Mutations in a nanobody designed against TsaE

The target was the tRNA threonylcarbamoyladenosine biosynthesis protein TsaE from Clostridia: MSEVTRFMTHGQEETIALASAVAQMLAPGDTVLLHGDLGAGKSVFARGLGRGLGVTGAMPSPTFVLLIPHEGRVPFYHYDLYRISDPDEFEQAGLDEFIGGDGVAAVEWPEMADLDVEPALTVTIERTDDDDAARVISIVNAGVKGYNPEALSRWRTEA

The starting binder was a 122-residue nanobody: QVQLAESGGGLVQAGGSLRLSCAASGRTSSIFQMGWFRQAPGKERDFVAGIRLSSGNTYYADSVKGRFTITRDNYKNTLYLQMDSLKPEDTAVYYCKGTVKLGSRWKIVQVWGQGTLVTVSS

Computed backbone of the complex, before any changes:
């Protein structure tokens, strides 16, 4: 059973800080799969990943274009698959060409393409009932060699 | 399944050249990207060069641009890395990698060869 590491953040800045720390652990060929309901914070996490990889420009949402490439210390490919109409569209549009290559990919709504990638971190972001600013962030590692949850201990939570 | 086998490594003097080969076997039609990575002793594995098979687009790490050339022979299912103007810091085990679509569902995985040692003496 792959271990789940669980974290708590309070507000967007803390989510960005956690994601930036995760980005320091990523290497070319790694993928981050981002799950969560609409408005849960997937795009905030993706922007934190971009900052942690050294992206300095604007990071607009790729919801309408499906993929926006960025330049950091390595290429950073930010996908949003919310608008994909069926799983085969991802491959037919040639979007899979950037997975597992020269950079790091972050994929919002990977379930829309039935996307299953290794190596990957699967990140699930959930709201809490009692604090609108709080997020529970669960990370499952499938083969990302640099992932070190002990370096994320200041955000770590048990439940 | 897909298997990758590297060859062509060896000892070379600084300024010299080597050509690495990566033979792909098995379900090679399922490969959509190939590339080269390298790992120096005590270091993490680093990206060197890649090629996207559908477009033919090539990509290089900054440290090797202008010195290394990645090519592919479709008839032989073989990936090549031509390494020119070699430096001692290029000393590493070089790995071939394939990015592969598996089975009847869309699963994307990486397949690695066993590596070939390149040693560049000063």
């Amino acid at each position: 059973m792959s271990e789940v590491t669980r974290f708590m953040t309070h507000g967007q800045e803390e989510t960005i800080a956690l994601a930036s720390a995760v980005a320091q652990m990523l290497a070319p060929g790694d993928t981050v799969l981002l799950h969560g309901d609409l408005g849960a914070g997937k795009s905030v996490f993706a922007r934190g990943l971009g900052r942690g990889l050294g992206v300095t420009g604007a990071m607009p949402s790729p919801t309408f274009v499906l993929l926006i490439p960025h330049e950091g210390r390595v290429p950073f490919y930010h996908y949003d698959l919310y608008r994909i109409s069926d799983p085969d569209e991802f491959e037919q549009a040639g979007l899979d060409e950037f997975i597992g290559g020269d950079g790091v990919a972050a994929v919002e709504w990977p379930e829309m393409a039935d996307l299953d990638v290794e190596p990957a971190l699967t990140v699930t972001i959930e709201r809490t009932d009692d604090d609108d600013a709080a997020r529970v962030i669960s990370i499952v590692n499938a083969g990302v060699k640099g992932y070190n949850p002990e370096a994320l201990s200041r955000w770590r939570t048990e439940a | 399944q897909v298997q990758l086998a590297e060859s062509g490594g060896g000892l070379v003097q600084a300024g010299g050249s080597l050509r690495l080969s990566c033979a792909a076997s098995g379900r090679t039609s399922s490969i959509f990207q190939m590339g080269w990575f390298r790992q120096a002793p005590g270091k993490e594995r680093d990206f060197v060069a890649g090629i996207r098979l559908s477009s033919g687009n090539t990509y290089y790490a900054d440290s090797v641009k202008g010195r290394f050339t990645i090519t592919r022979d479709n008839y032989k299912n073989t990936l090549y890395l031509q390494m020119d103007s070699l430096k001692p810091e290029d000393t590493a085990v070089y790995y071939c990698k394939g990015t592969v679509k598996l089975g009847s569902r869309w699963k994307i995985v990486q397949v690695w060869g066993q590596g070939t040692l390149v040693t560049v003496s000063s």

The site spanned target residues Pro87 to Asp102 and Ala113 to Pro119, together with Pro28 and Gly29, and mixed acidic and hydrophobic side chains with glycine-rich loops. Both chains are numbered sequentially, without antibody numbering. No binder was made or assayed; all structures and binding effects are predictions.

The first candidate was p.Phe32Lys/p.Lys101Tyr. Phe32 in CDR1 had rested against target Asp96, and Lys101 in CDR3 had formed salt bridges with target Glu91 and Asp96. The candidate was a poorer predicted binder than the starting design and could not be placed reliably. Either the lost aromatic contact or the lost salt bridges could have been responsible.

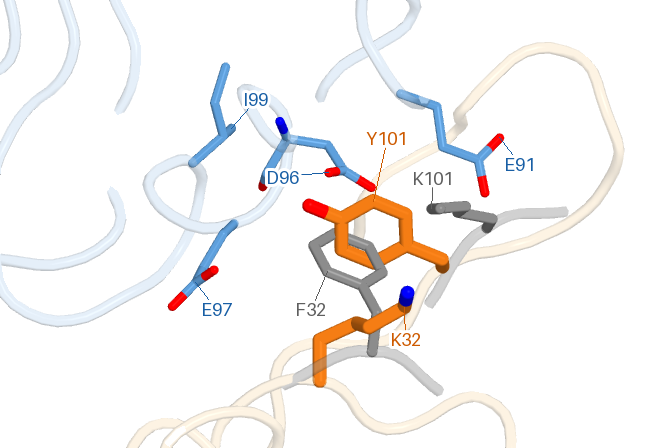
p.Phe32Lys/p.Lys101Tyr near target Glu91, Asp96 and Glu97, with old side chains gray, new ones orange and target residues blue. Throughout, dashed lines are the polar contacts of just the one model drawn; some don't hold up in repeat predictions, and the text doesn't count them.

The mutation p.Ile108Lys altered a CDR3 residue whose backbone was hydrogen-bonded to that of target Asp116 and Glu118. It was predicted to destabilize the complex, and the starting design was kept. No dependable binding mode emerged, perhaps because nearby target Ile99, Leu115 and Val117 offer a charge little compensation.

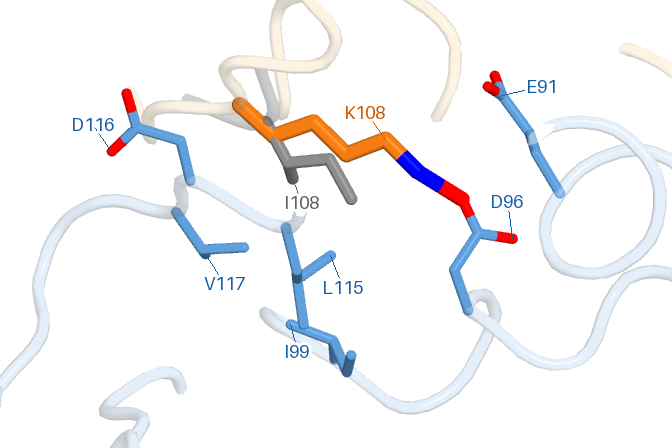
p.Ile108Lys with target Ile99, Leu115, Asp116 and Val117.

In p.Arg52Tyr/p.Trp106Phe, CDR2 and CDR3 changed together. Arg52 had contacted target Glu97 and Phe98, bonded to the Glu97 backbone and formed a salt bridge with Asp102; Trp106 had lain against target Glu91. This was a much better predicted binder and became the best design so far. Tyr52 lay along target Asp96 and Glu97 and hydrogen-bonded to Asp96, while Phe106 kept the Glu91 contact and added a backbone hydrogen bond to target Asp116. Binder Asn57 and Tyr59 also gained hydrogen bonds to target Glu97. A closer fit of both loops may explain the gain, which cannot be assigned to either mutation alone.

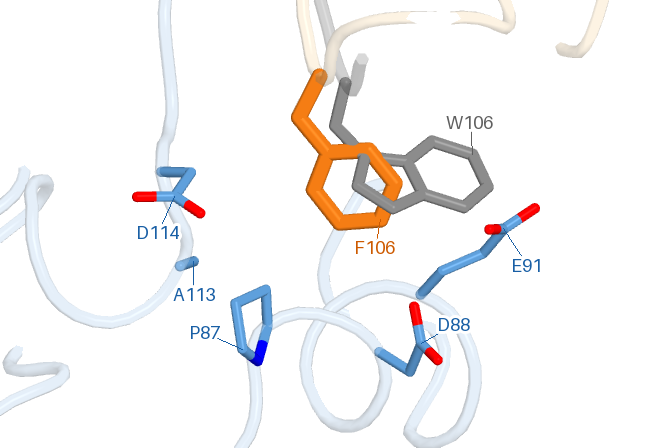
p.Trp106Phe with target Pro87, Glu91 and Asp114.

On this new background, p.Lys101Trp replaced a lysine that still formed a salt bridge with target Glu91. The mutation was predicted to stabilize the complex and was carried forward. Trp101 nestled against target Phe90, Glu91, Asp96 and Leu115 and hydrogen-bonded to Asp96, and binder Ile108 gained contact with Leu115. The indole probably outweighed the lost ion pair by covering hydrophobic surface while still donating a hydrogen bond.

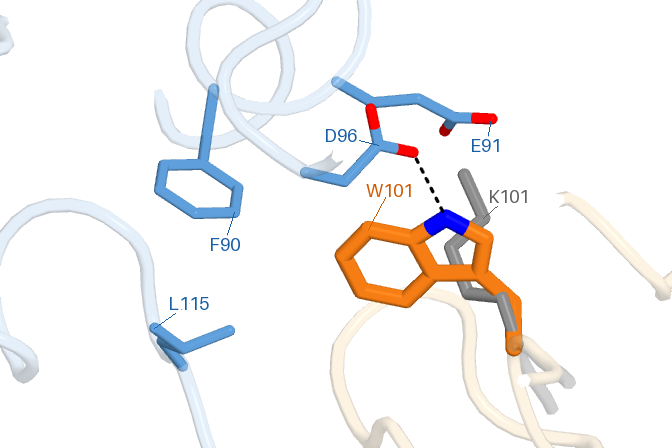
p.Lys101Trp with target Phe90, Glu91, Asp96 and Leu115.

Next, p.Gln33Asn shortened a CDR1 side chain that had hydrogen-bonded to the target backbone at Glu97 and Gly101. The result was a much poorer predicted binder. Asn33 kept only the Glu97 bond, and a new salt bridge from binder Lys107 to target Asp116 did not compensate. The shorter amide apparently could not span the loop.

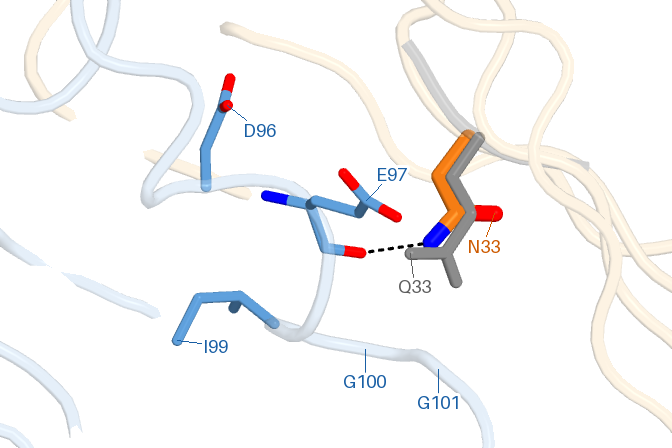
p.Gln33Asn with target Glu97, Ile99 and Gly101.

The candidate p.Lys97Arg/p.Val109Asn changed two CDR3 residues: Lys97 had hydrogen-bonded to the backbone of target Gly100, and Val109 had only grazed target Glu118. The pair was predicted to destabilize the complex strongly, and its position on the target was uncertain. A bulkier charged group at 97 or a polar residue at 109 may have disturbed the loop; the effects were not separated.

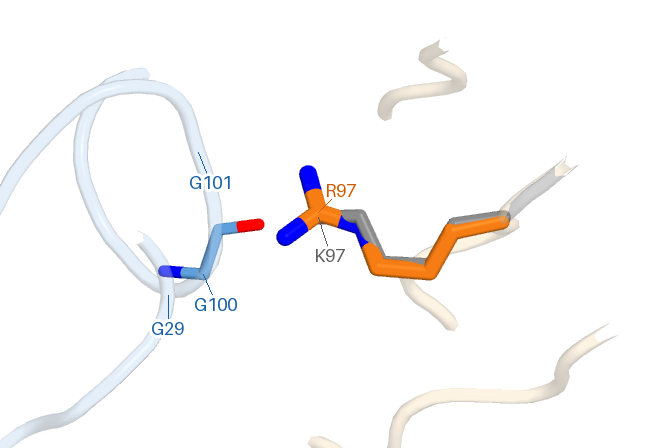
p.Lys97Arg overlaid on the earlier design's pose, with target Gly29, Gly100 and Gly101.

With p.Ile108Met, the mutated isoleucine was by now in contact with target Ile99, Leu115 and Val117, besides making its backbone bonds. This candidate was a far poorer predicted binder, with no trustworthy pose. Hydrophobicity alone seemed insufficient, possibly because flexible methionine lacks the β-branched shape that favors an extended backbone.

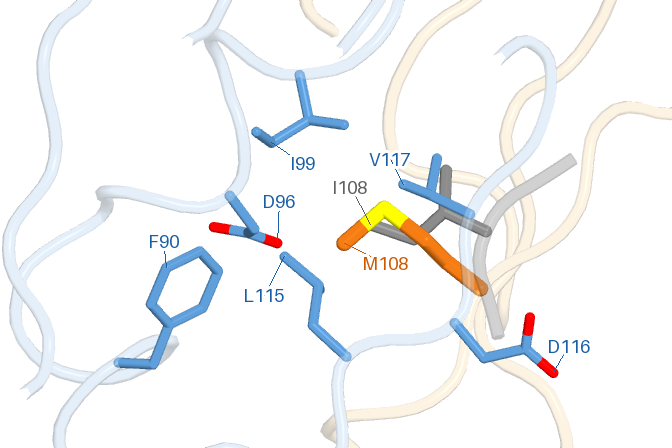
p.Ile108Met with target Ile99, Leu115 and Val117.

The mutation p.Tyr52Phe removed the hydroxyl from a residue that had hydrogen-bonded to target Asp96 and leaned on Asp96 and Glu97. Predicted binding was essentially unchanged, and Tyr52 was retained. However, the nanobody adopted a different pose, with Phe52 against target Glu71, Val74 and Pro75. The tie therefore did not show that the hydroxyl was dispensable at the original site.

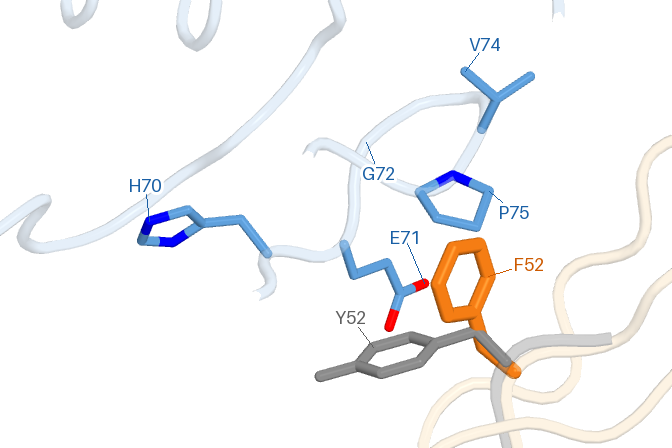
p.Tyr52Phe with the old binder overlaid on the new pose, beside target Glu71, Val74 and Pro75.

In p.Gln110Asp, the original CDR3 glutamine had hydrogen-bonded to the backbone of target Gly29 and touched Pro119. Marked destabilization of the complex was predicted, and no pose could be assigned with confidence. Aspartate is shorter, lacks a side-chain donor and would sit near target Glu118, any of which could have contributed.

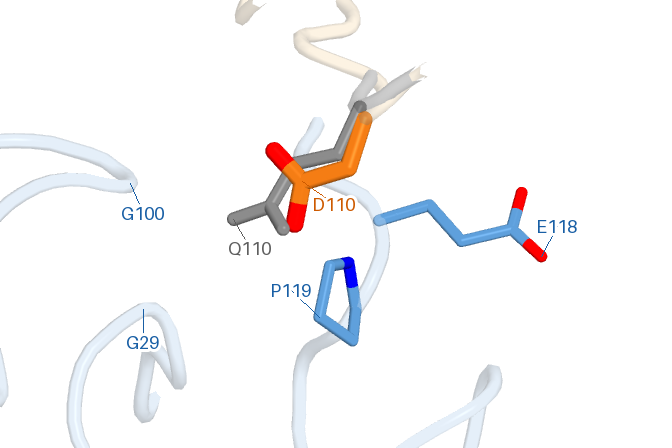
p.Gln110Asp overlaid on the earlier design's pose, with target Gly29, Glu118 and Pro119.

The mutation p.Ile108Val trimmed one carbon from the side chain contacting target Ile99, Leu115 and Val117. It gave a much poorer predicted binder whose placement was unresolved. Because valine is also β-branched, the result suggested that filling this hydrophobic patch mattered as well.

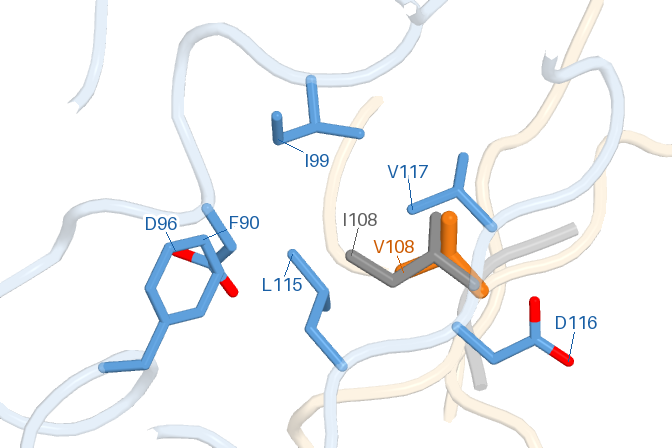
p.Ile108Val overlaid on the earlier design's pose, with target Ile99, Leu115 and Val117.

The candidate p.Asn57Asp/p.Ile108Phe altered the same isoleucine along with CDR2 Asn57, which had hydrogen-bonded to target Glu97. It was predicted to destabilize the complex severely and yielded no reliable arrangement. Asp57 might have repelled Glu97, or Phe108 might have crowded the patch.

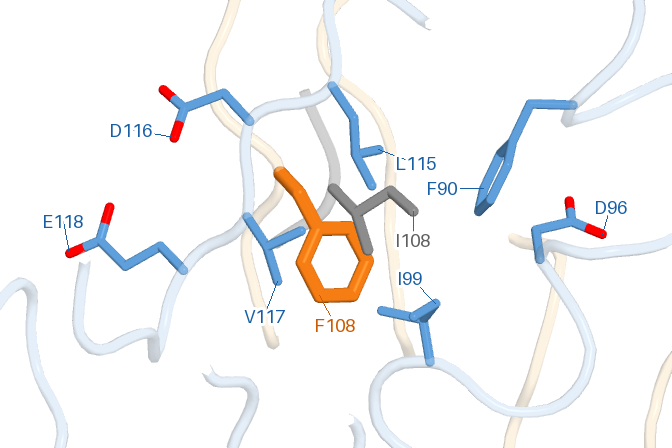
p.Ile108Phe overlaid on the earlier design's pose, with target Ile99, Leu115 and Val117.

A positive charge replaced the ring lying on target Asp96 and Glu97 in p.Tyr52Lys. This was a far poorer predicted binder. Lys52 formed a salt bridge with Asp96 and still touched Glu97, but binder Tyr59 lost its packing with target Glu97 and Phe98, and binder Gln33 lost its bond to target Gly101. The ring had probably supported neighboring contacts in a way that lysine could not.

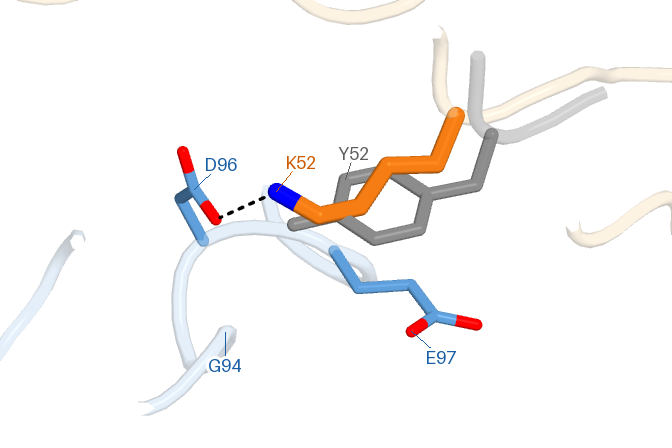
p.Tyr52Lys with target Gly94, Asp96 and Glu97.

The mutation p.Ser55Tyr enlarged a CDR2 residue that had only brushed target Glu97. It was predicted to destabilize the complex greatly, leaving the binding mode uncertain. So marginal an original contact did not explain the loss, although crowding was possible.

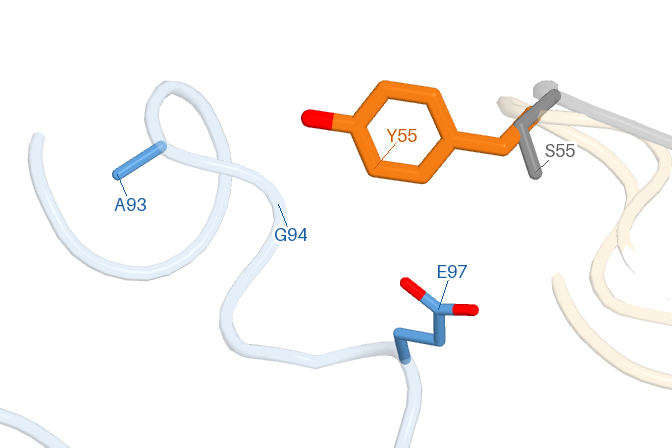
p.Ser55Tyr overlaid on the earlier design's pose, with target Ala93, Gly94 and Glu97.

The adjacent CDR2 residue, changed in p.Ser54Arg, had no persistent target contact in the best design so far. This candidate was a better predicted binder and was carried forward. Arg54 made only glancing contact with target Glu91 and Asp96, so direct contacts explained little; longer-range attraction to the acidic surface was a plausible cause.

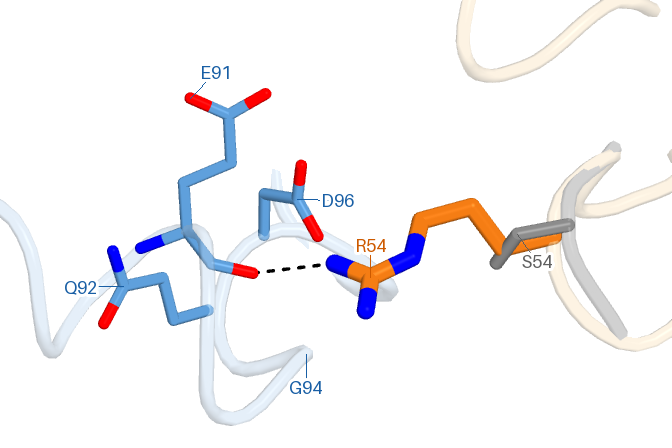
p.Ser54Arg with target Glu91, Gly94 and Asp96.

In p.Gln33Lys, the glutamine being replaced had hydrogen-bonded to the target backbone at Glu97, Ile99 and Gly101. A much poorer predicted binder resulted, without a credible pose. Lysine donates hydrogen bonds but cannot accept them, so this loop probably needed both the amide and the reach of glutamine.

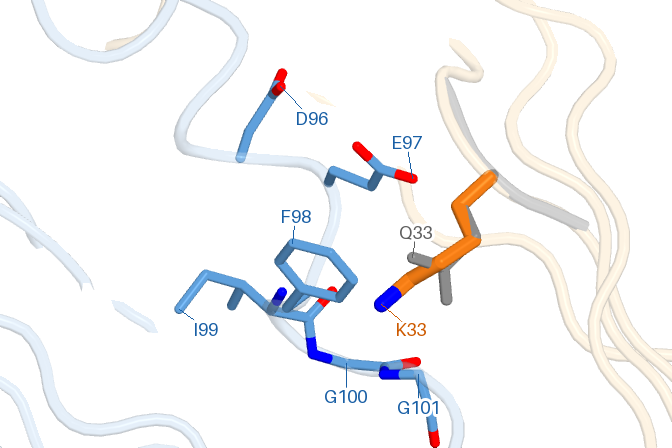
p.Gln33Lys overlaid on the earlier design's pose, with target Glu97, Ile99 and Gly101.

The best design overall, p.Arg52Tyr/p.Ser54Arg/p.Lys101Trp/p.Trp106Phe, was a far better predicted binder than the start and had a confidently modelled interface. Its sequence was: QVQLAESGGGLVQAGGSLRLSCAASGRTSSIFQMGWFRQAPGKERDFVAGIYLRSGNTYYADSVKGRFTITRDNYKNTLYLQMDSLKPEDTAVYYCKGTVWLGSRFKIVQVWGQGTLVTVSS

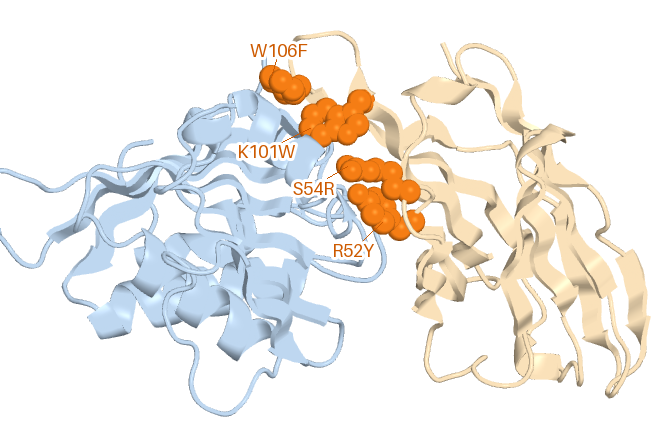
The final complex, with the target pale blue, the binder pale orange and side chains that differ from the start as orange spheres.

Overall, the predictions favored close packing and backbone recognition. In CDR3, they favored tryptophan at 101 against target Phe90 and Leu115, and isoleucine at 108 on target Ile99, Leu115 and Val117. Binder Phe106 and Ile108 paired with the target backbone at Asp116 and Glu118, while Lys97 and Thr99 held target Gly100. Glutamines at binder positions 33 and 110 suited the target's loop backbones, and Tyr52, Asn57 and Tyr59 supplied hydrogen bonds to target Asp96 and Glu97. Added positive charge was favored at peripheral position 54, but lysine at 33, 52 or 108 was not, despite the acidic site. The predictions also argued against shorter side chains at 33, 108 or 110, methionine at 108 and tyrosine at 55.